# Mutating a nanobody against a Bacillus recombinase protein

The target is a resolvase/invertase-type recombinase catalytic domain-containing protein from Bacillus.

Target sequence: MIYGYVRKSSEIQKPMLLKNIEELNQAGAEKVYCEIASESSEEKQALNELIAGLKSGDEVYLLGFNHLSRNESEVKSILEEIKARGAETKVLTK

Starting nanobody, numbered sequentially along the chain: EVQLLESGGGEVQPGGSLRLSCAASGFTVRYNVMSWYRQAPGKQREWVSTILPSGSLLYAESVKGRFTISRDNAKNTLYLQMSSLRAEDTAVYYCAKKQTTYRPNDMIVEFYWGQGTLVTVKP

Co-folded model of the target and the binder:
């Protein structure tokens, strides 16, 4: 399955999420997880649920790695977990 | 299980009309956000029209005034009435159900698609 993920900080309005969801859908995402969450992984409930359901051959589409975290070490850890479940991550920006 | 089956596509002359149908099963059309999308050869799929559970109708600017979305709740069927068809309307038309699950701090959006029906507007 092709998943999408979008995260915004608490300072960003929900209408921006709707635009990002359509962008991910146009690229091929079938199920999009969206949340407004800070930097804490505990607060990223939707991301954790997405990762927990990943199966081999799944794909995760992103508009940028910053959606996973602003912390580069945390991004790397999340990407490794996605890969360990047999899934791949694709960033759709040029 | 959600299933969407489009029909009513075909070949038509410019200025002609067609009515597309989308038979739905596994859910109730009336209570869901239902849309039509289309995809021309070599292009990305684009949004055409949406009907909300409230009955509110939304249209892409390129089809406004020419296309009408509707539903028949007794038949659990979505329709797209197309008129004043142009060559640029040639595409595969898809029926779509958009399901949003809201939670206190997040949401999940799922897209369910039919197989599509081809509309060809001759030059």
């Amino acid at each position: 399955m092709i998943y999408g993920y979008v995260r915004k900080s608490s300072e960003i309005q929900k209408p921006m999420l709707l635009k990002n969801i359509e962008e991910l859908n146009q690229a091929g995402a079938e199920k999009v997880y969206c949340e407004i969450a800070s930097e804490s992984s505990e607060e990223k409930q939707a991301l954790n649920e997405l990762i927990a359901g990943l199966k081999s051959g799944d794909e995760v589409y992103l508009l940028g790695f910053n959606h996973l975290s602003r912390n580069e070490s945390e991004v790397k850890s999340i990407l490794e977990e996605i890969k360990a479940r047999g899934a791949e991550t694709k960033v759709l920006t040029k | 299980e959600v299933q969407l089956l489009e029909s009513g596509g075909g070949e038509v002359q410019p200025g002609g009309s067609l009515r597309l149908s989308c038979a739905a099963s596994g859910f109730t059309v009336r209570y869901n956000v239902m849309s039509w999308y289309r995809q021309a050869p070599g292009k990305q799929r684009e949004w055409v029209s949406t009907i909300l559970p409230s009955g509110s109708l939304l249209y892409a600017e390129s089809v406004k005034g020419r296309f009408t979305i509707s539903r028949d709740n007794a038949k659990n069927t979505l329709y797209l009435q197309m008129s004043s068809l142009r060559a640029e309307d040639t595409a595969v038309y898809y029926c779509a159900k958009k399901q949003t699950t809201y939670r206190p701090n997040d949401m999940i959006v799922e897209f369910y698609w039919g197989q599509g029906t081809l509309v060809t507007v001759k030059p």

All structures and binding outcomes here are predictions from computer-modelled interfaces, not measurements.

## Round 1: Asn105 to Phe

Binder Asn105 lies in the CDR3 loop, with unknown contacts because the starting design, the first reference, cannot be placed reliably on the target. Should the Phe105 variant bind worse than the reference?

Result: Yes, it is predicted to bind worse. Its placement is also uncertain, so contacts offer no explanation. Asn105 stays.

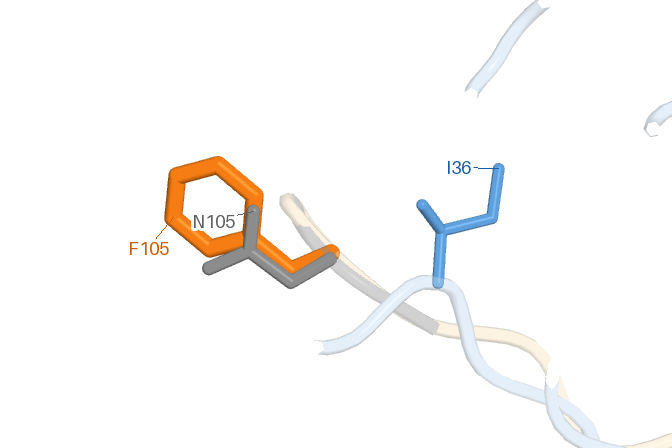
Asn105 to Phe beside target Ile36, with the old side chain gray, the new one orange and the target blue. Here and below, any dashes link polar atoms that lie close in one sampled model; the text goes by what most predictions agree on, which may be fewer bonds.

## Round 2: Ile108 to Thr and Val109 to Pro

Neither CDR3 residue has known target partners. Might a binder with Thr108 and Pro109 be expected to bind more poorly?

Result: Yes, poorer binding is expected, again without a dependable pose. Proline removes a backbone hydrogen-bond donor and threonine reduces hydrophobic surface, but neither can be singled out. Both are dropped.

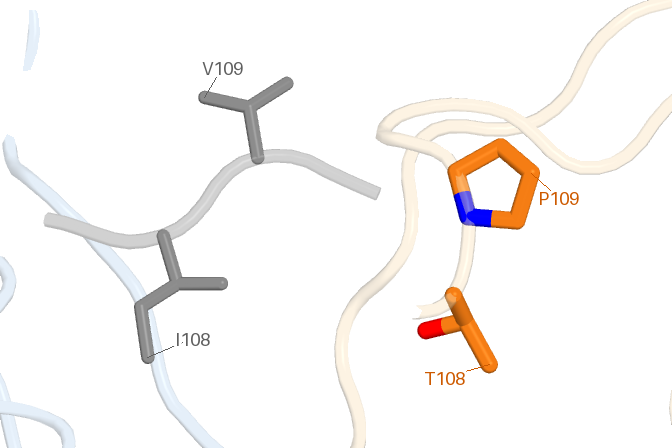
Ile108 to Thr and Val109 to Pro, with the old binder laid onto the new pose and no target residue close enough to draw.

## Round 3: Leu58 to Gln and Phe111 to Leu

Binder Leu58 sits in CDR2 and Phe111 in CDR3, both without assignable contacts. Does changing them to Gln and Leu impair binding?

Result: No, predicted binding improves, and a credible pose appears. Leu111 rests against target Asn25 and forms a backbone hydrogen bond with target Glu30, while Gln58 only grazes target Glu22 and Gln26. The smaller leucine may let CDR3 settle against the target, though this round cannot separate the mutations. The pair becomes part of the reference.

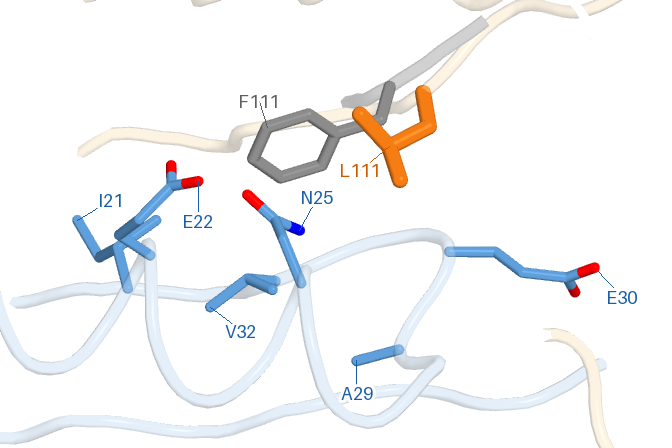
Phe111 to Leu among target Ile21, Glu22, Asn25 and Glu30.

## Round 4: Ile108 to Val

Binder Ile108 lies against Lys31 and Tyr33 on a target strand. Would shortening it to Val hurt how the binder sticks?

Result: No, the prediction shows no real effect. Valine touches the same residues, suggesting that isoleucine's extra carbon adds little. The reference keeps Ile108.

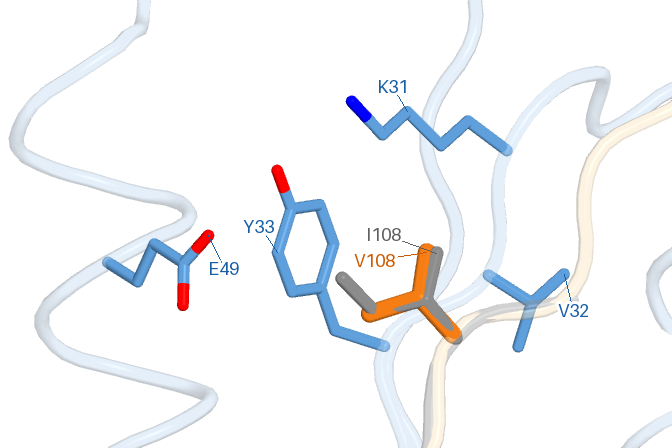
Ile108 to Val near target Lys31, Val32 and Tyr33.

## Round 5: Thr50 to Tyr, Glu110 to Gln and Leu111 to Arg

Binder Thr50, in CDR2, has no consistent partner. Glu110 leans on target Lys31, and Leu111 meets target Asn25 and Glu30. What is the expected outcome of introducing Tyr50, Gln110 and Arg111?

Result: Predicted binding is greatly diminished, and the pose becomes unreliable. Added bulk or altered charge near target Lys31 could be responsible. None of the mutations is kept.

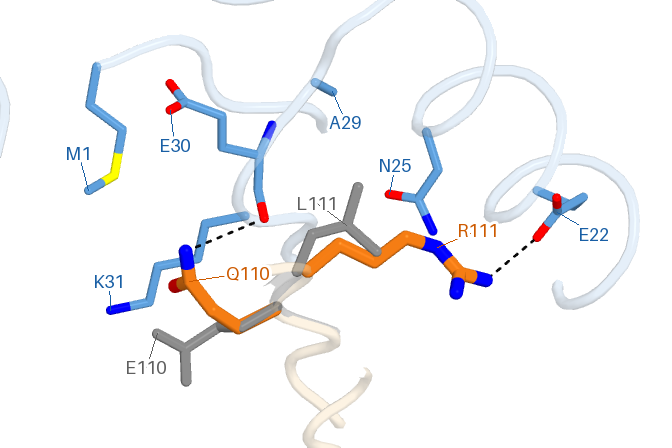
Glu110 to Gln and Leu111 to Arg near target Asn25, Glu30 and Lys31.

## Round 6: Leu111 to Phe

Binder Leu111 touches target Asn25 and bonds to the backbone of target Glu30. Should restoring Phe make binding worse than the reference?

Result: Yes, binding is predicted to be worse, and the binder loses its clear placement. Gln58 is still present, so this reversal isolates a benefit of Leu111, which stays. The aromatic ring probably fits poorly beside the target helix.

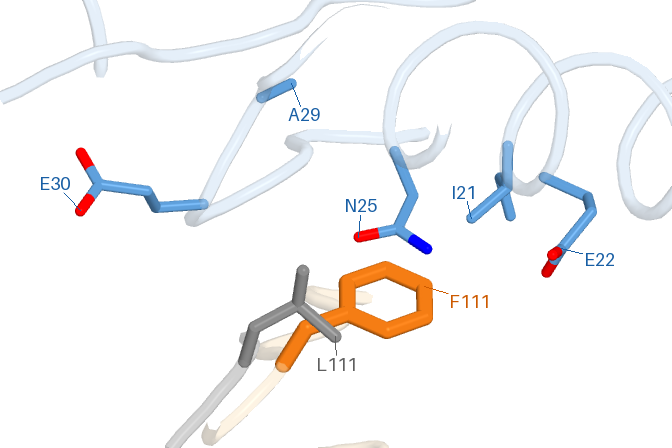
Leu111 to Phe beside target Ile21, Glu22, Asn25 and Glu30.

## Round 7: Tyr31 to Ser

Binder Tyr31, in CDR1, makes no lasting contact with the target. Might the Ser31 variant be expected to bind more poorly?

Result: No; it is expected to bind better. Serine has no regular partner either, so the contacts do not explain the gain. Ser31 joins the reference.

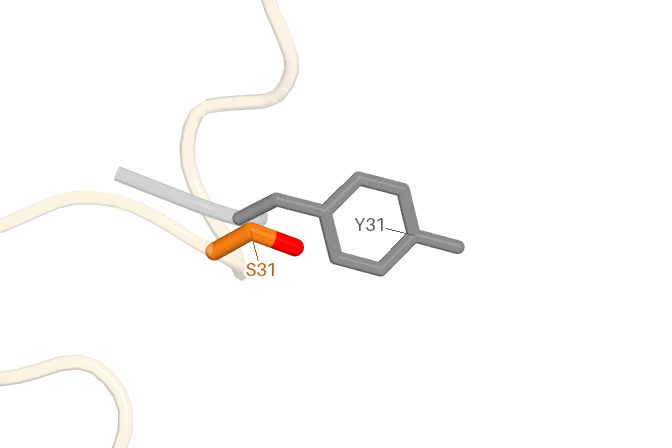
Binder Tyr31 to Ser, with no target residue within drawing range.

## Round 8: Gln58 to Arg, Val109 to Asp and Glu110 to Trp

Binder Gln58 now hydrogen-bonds to target Gln26. Val109 touches target Ile21 and pairs with the backbone of target Val32, while Glu110 forms a salt bridge with target Lys31. Do Arg58, Asp109 and Trp110 together impair binding?

Result: Yes, modelled binding is severely impaired, with no trustworthy pose. Placing a charge against hydrophobic Ile21 and removing the salt bridge are both plausible causes. The reference is unchanged.

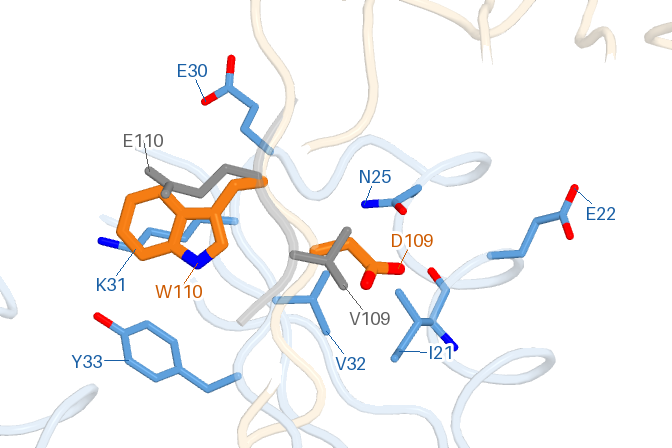
Val109 to Asp and Glu110 to Trp, laid onto the earlier design's pose near target Ile21, Lys31 and Val32.

## Round 9: Val33 to Thr

Binder Val33 is another CDR1 residue without a stable target contact. Would the similarly shaped but more polar Thr hurt binding?

Result: No, it is actually predicted to help. Threonine gains no consistent contact, which leaves the reason open. Thr33 is carried forward.

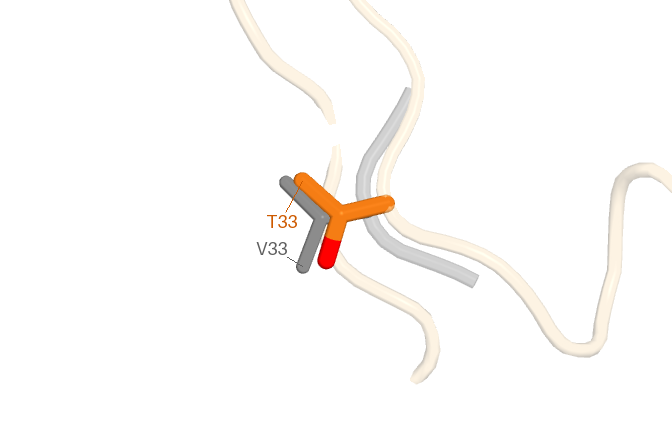
Binder Val33 to Thr, with no target residue near enough to show.

## Round 10: Leu57 to Ile, Thr100 to Ile and Asp106 to Gly

Binder Leu57 in CDR2 and Thr100 in CDR3 lack regular partners. Asp106, in CDR3, touches target Ala46 and Glu35, bringing two negative charges together. What is the expected outcome of Ile57, Ile100 and Gly106?

Result: Improved binding is predicted. Gly106 only brushes target Cys34 and Glu35, neither isoleucine engages the target steadily, and binder Thr50 gains a hydrogen bond to target Glu22. Relief of charge repulsion is a reasonable explanation, although no variant isolates it. All three enter the reference.

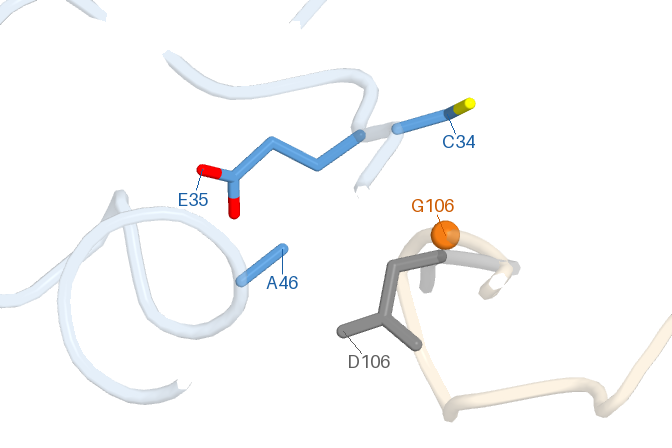
Asp106 to Gly beside target Cys34, Glu35 and Ala46.

## Round 11: Leu111 to Ile

Binder Leu111 still sits against target Asn25, with its backbone bonded to target Glu30. Should its isomer Ile bind worse than the reference?

Result: Yes, the prediction is worse. Ile111 keeps the backbone bond but leans on Glu30 instead of Asn25. In the binder framework, Tyr37 switches from target Asn25 to Glu22, Arg45 loses its salt bridge with target Glu30, and Gln44 replaces Trp47 against target Gln26. Branching next to the backbone may shift how the binder sits. Leu111 stays.

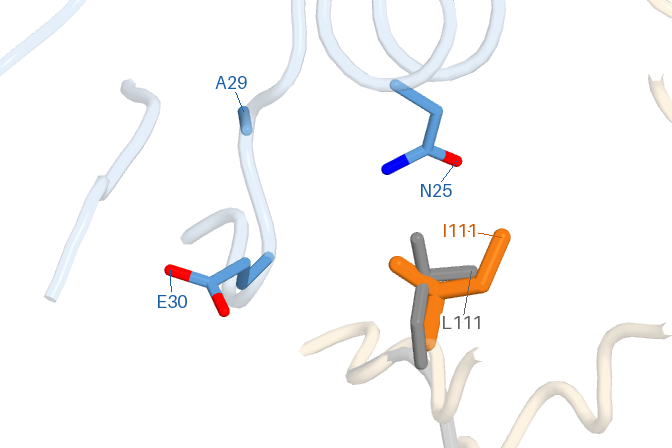
Leu111 to Ile near target Asn25, Ala29 and Glu30.

## Round 12: Lys98 to Arg and Val109 to Asp

Binder Lys98, in CDR3, makes a salt bridge with target Glu22 and a hydrogen bond to target Asn25. Val109 meets target Ile21 and Val32. Might the variant with Arg98 and Asp109 bind more poorly?

Result: Yes, much poorer binding is expected. Arg98 keeps the salt bridge but loses Asn25, and binder Thr50 loses its bond to Glu22. Asp109 retains valine's contacts and adds a hydrogen bond to Asn25, which may not repay the cost of burying a charge against Ile21. Either mutation could contribute, and both are dropped.

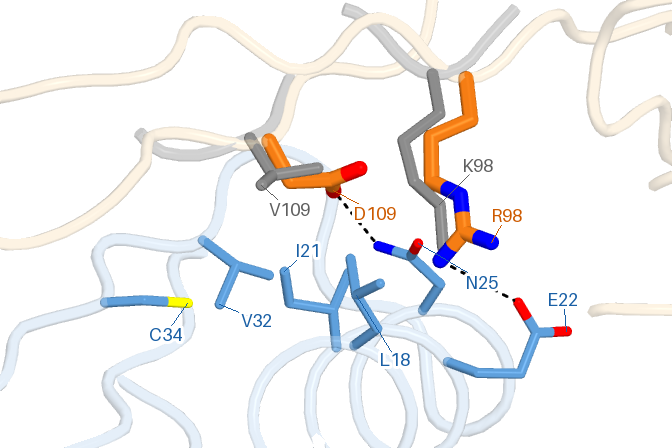
Lys98 to Arg and Val109 to Asp among target Ile21, Glu22, Asn25 and Val32.

## Round 13: Arg103 to Ser, Met107 to Tyr and Glu110 to Gly

In CDR3, Arg103 and Glu110 form salt bridges with target Glu49 and Lys31, respectively. Met107 nestles among target Leu18, Ile21 and Cys34, bonding to the Cys34 backbone. Do Ser103, Tyr107 and Gly110 impair binding?

Result: Yes, predicted binding falls sharply, and no reliable pose remains. Losing both bridging side chains while putting a rigid ring in methionine's place probably disrupts the loop's fit, though each mutation's share is unknown. The reference stands.

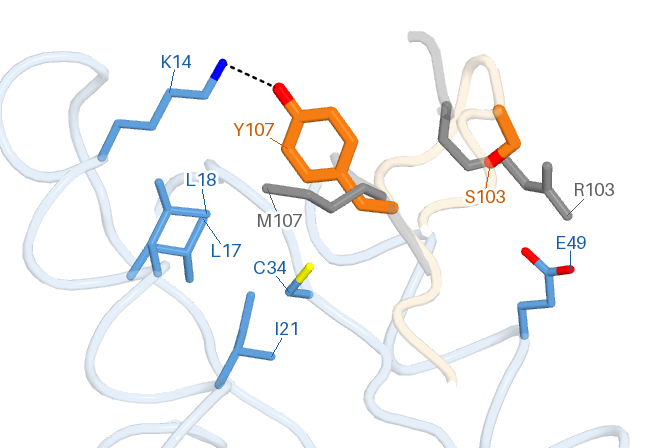
Arg103 to Ser and Met107 to Tyr with target Leu18, Ile21, Cys34 and Glu49.

## Round 14: Asn105 to Phe

Binder Asn105 now shares a backbone hydrogen bond with target Ile36. Would Phe hurt binding in this setting?

Result: No, little effect is predicted. Phe105 lies against target Gln45 and no longer shows the backbone bond, perhaps an even trade. The same mutation fares worse in round 1, so its effect appears to depend on the surrounding design. Asn105 stays.

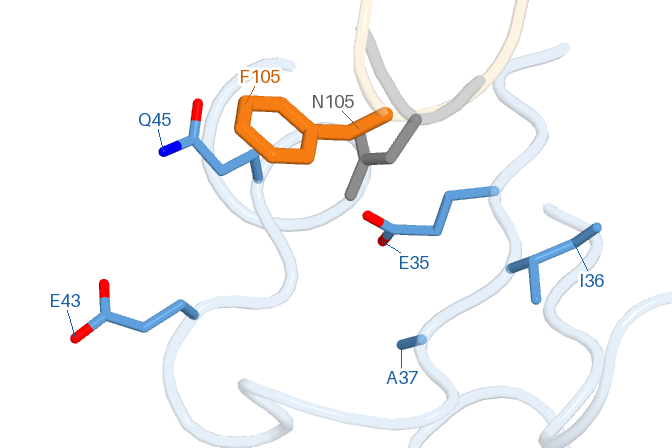
Asn105 to Phe near target Glu35, Ile36 and Gln45.

## Round 15: Gly106 to Ala and Leu111 to Val

Binder Gly106 skims target Cys34 and Glu35, while Leu111 engages target Asn25 and Glu30. What is the expected outcome of Ala106 with Val111?

Result: Diminished binding is expected. Ala106 rests against Glu35, and Val111 keeps the backbone bond to Glu30 but loses Asn25. The framework contacts rearrange as in round 11. Valine branches next to the backbone like isoleucine, which points to position 111 without clearing Ala106. Neither is kept.

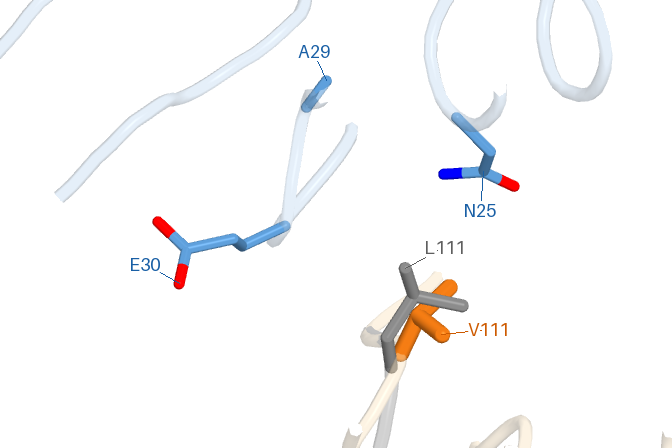
Leu111 to Val beside target Asn25, Ala29 and Glu30.

## Round 16: Thr50 to Arg

Binder Thr50 hydrogen-bonds to Glu22 on the target helix. Should a variant with positively charged Arg here bind worse than the reference?

Result: Yes, it is predicted to bind far worse. Arg50 forms a salt bridge with Glu22, but binder Tyr37, Arg45 and Gln58 lose their links to target Asn25, Glu30 and Gln26, respectively. The long side chain seems to push neighboring contacts apart, outweighing its favorable charge. Thr50 stays.

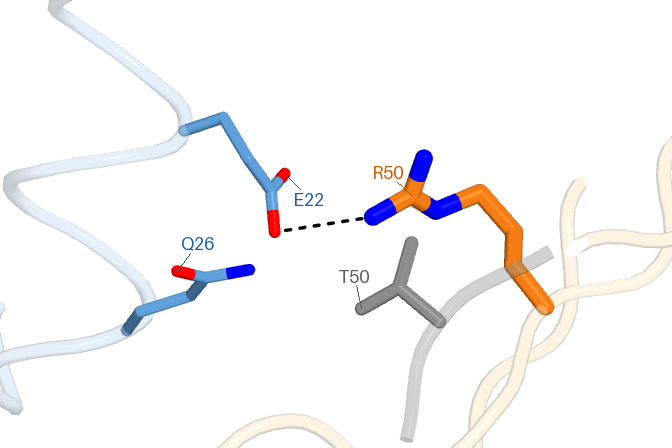
Thr50 to Arg near target Glu22 and Gln26.

## Round 17: Met107 to Leu, Val109 to Lys and Glu110 to Trp

Binder Met107 touches target Leu18, Ile21 and Cys34, Val109 meets target Ile21 and Val32, and Glu110 pairs with target Lys31. Might Leu107, Lys109 and Trp110 give poorer binding?

Result: Yes, far poorer binding is expected, and the placement becomes uncertain. As in round 8, a charge at 109 accompanies tryptophan at 110. Either could upset the fit, as could Leu107. All three are dropped.

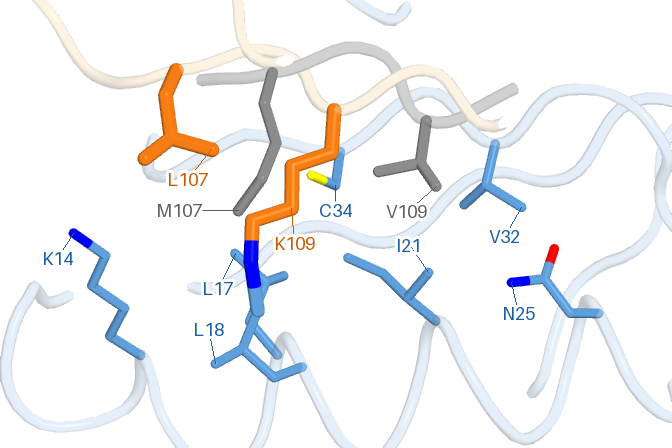
Met107 to Leu and Val109 to Lys among target Leu18, Ile21, Val32 and Cys34.

## Round 18: Pro53 to Gly, Tyr102 to Glu and Ile108 to Val

Binder Pro53 in CDR2 and Tyr102 in CDR3 have no persistent contacts, while Ile108 lies against target Lys31 and Tyr33. Do Gly53, Glu102 and Val108 impair binding?

Result: No, computed binding improves. Val108 keeps the same partners, Gly53 and Glu102 gain no steady ones, and binder Thr50 now also presses against target Glu22. Val108 alone is neutral in round 4, so the other mutations may be acting indirectly. All three are carried forward.

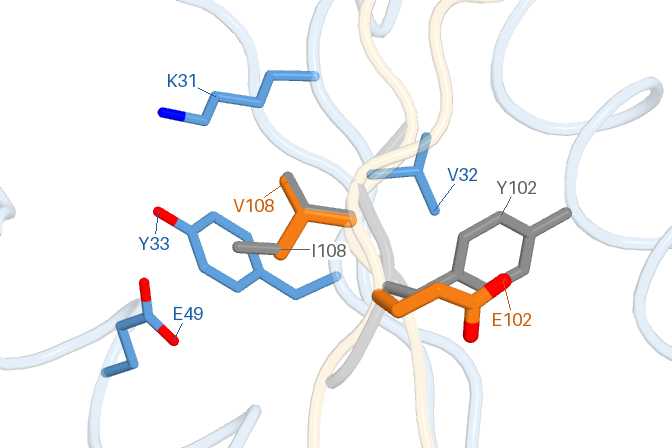
Tyr102 to Glu and Ile108 to Val with target Lys31, Tyr33 and Glu49.

## Round 19: Val109 to Ile

Binder Val109 touches target Ile21 and bonds to the backbone of target Val32. Would the slightly larger Ile hurt how the binder sticks?

Result: Yes, it is predicted to hurt. Both interactions persist, so the contacts do not explain the loss, though the space may be too snug for another carbon. Val109 stays.

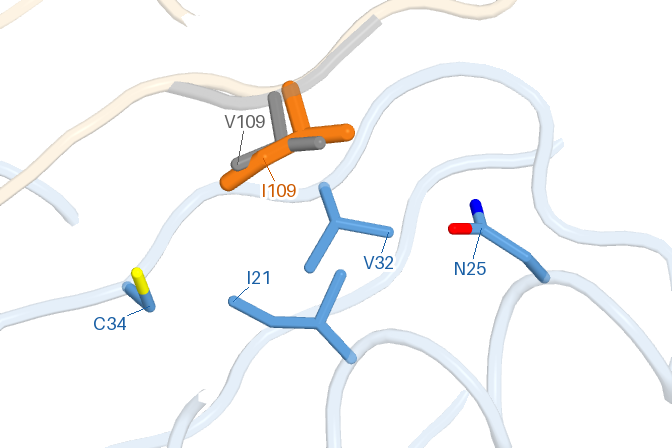
Val109 to Ile among target Ile21, Asn25, Val32 and Cys34.

## The resulting design

The best design comes from round 18 and is predicted to bind far better than the start, with a confidently modelled interface. It carries Ser31, Thr33, Gly53, Ile57, Gln58, Ile100, Glu102, Gly106, Val108 and Leu111.

Final sequence: EVQLLESGGGEVQPGGSLRLSCAASGFTVRSNTMSWYRQAPGKQREWVSTILGSGSIQYAESVKGRFTISRDNAKNTLYLQMSSLRAEDTAVYYCAKKQITERPNGMVVELYWGQGTLVTVKP

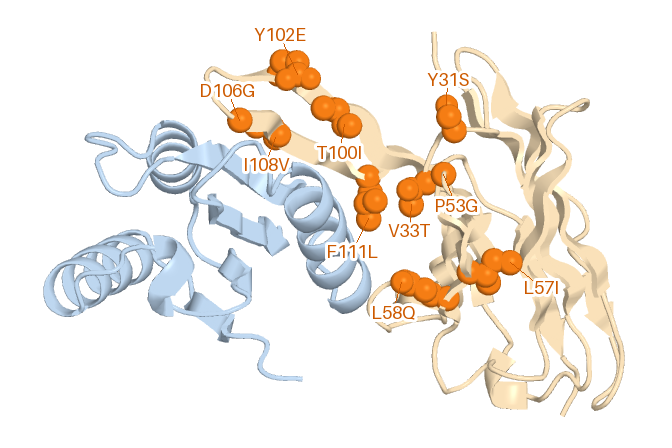
The final complex, with the target pale blue, the binder pale orange and side chains that differ from the start as orange spheres.

## What this target wants from a binder

The predictions favor a CDR3 that runs along the target strand, with binder positions 105, 107, 109 and 111 making backbone hydrogen bonds to target Ile36, Cys34, Val32 and Glu30. Well-fitted hydrophobic side chains support this pairing: Met107 against target Leu17 and Cys34, Val109 against target Ile21, and Leu111 against target Asn25 and Glu30. Position 108 accepts either Ile or Val.

Around this core, the favored design has polar partners for the target helices. Binder Thr50 and Lys98 meet target Glu22, Tyr37 and Lys98 meet target Asn25, Gln58 meets target Gln26, and Arg103 meets target Glu49. Framework Trp47 and Trp113 add aromatic surface against target Gln26 and Glu30.

The predictions disfavor Phe or Ile at binder position 111, Ile at 109 and Arg at 50. Less directly, combined mutations argue against a charge at 109, Val or Arg at 111, an acid at 106 beside target Glu35, and giving up Glu110.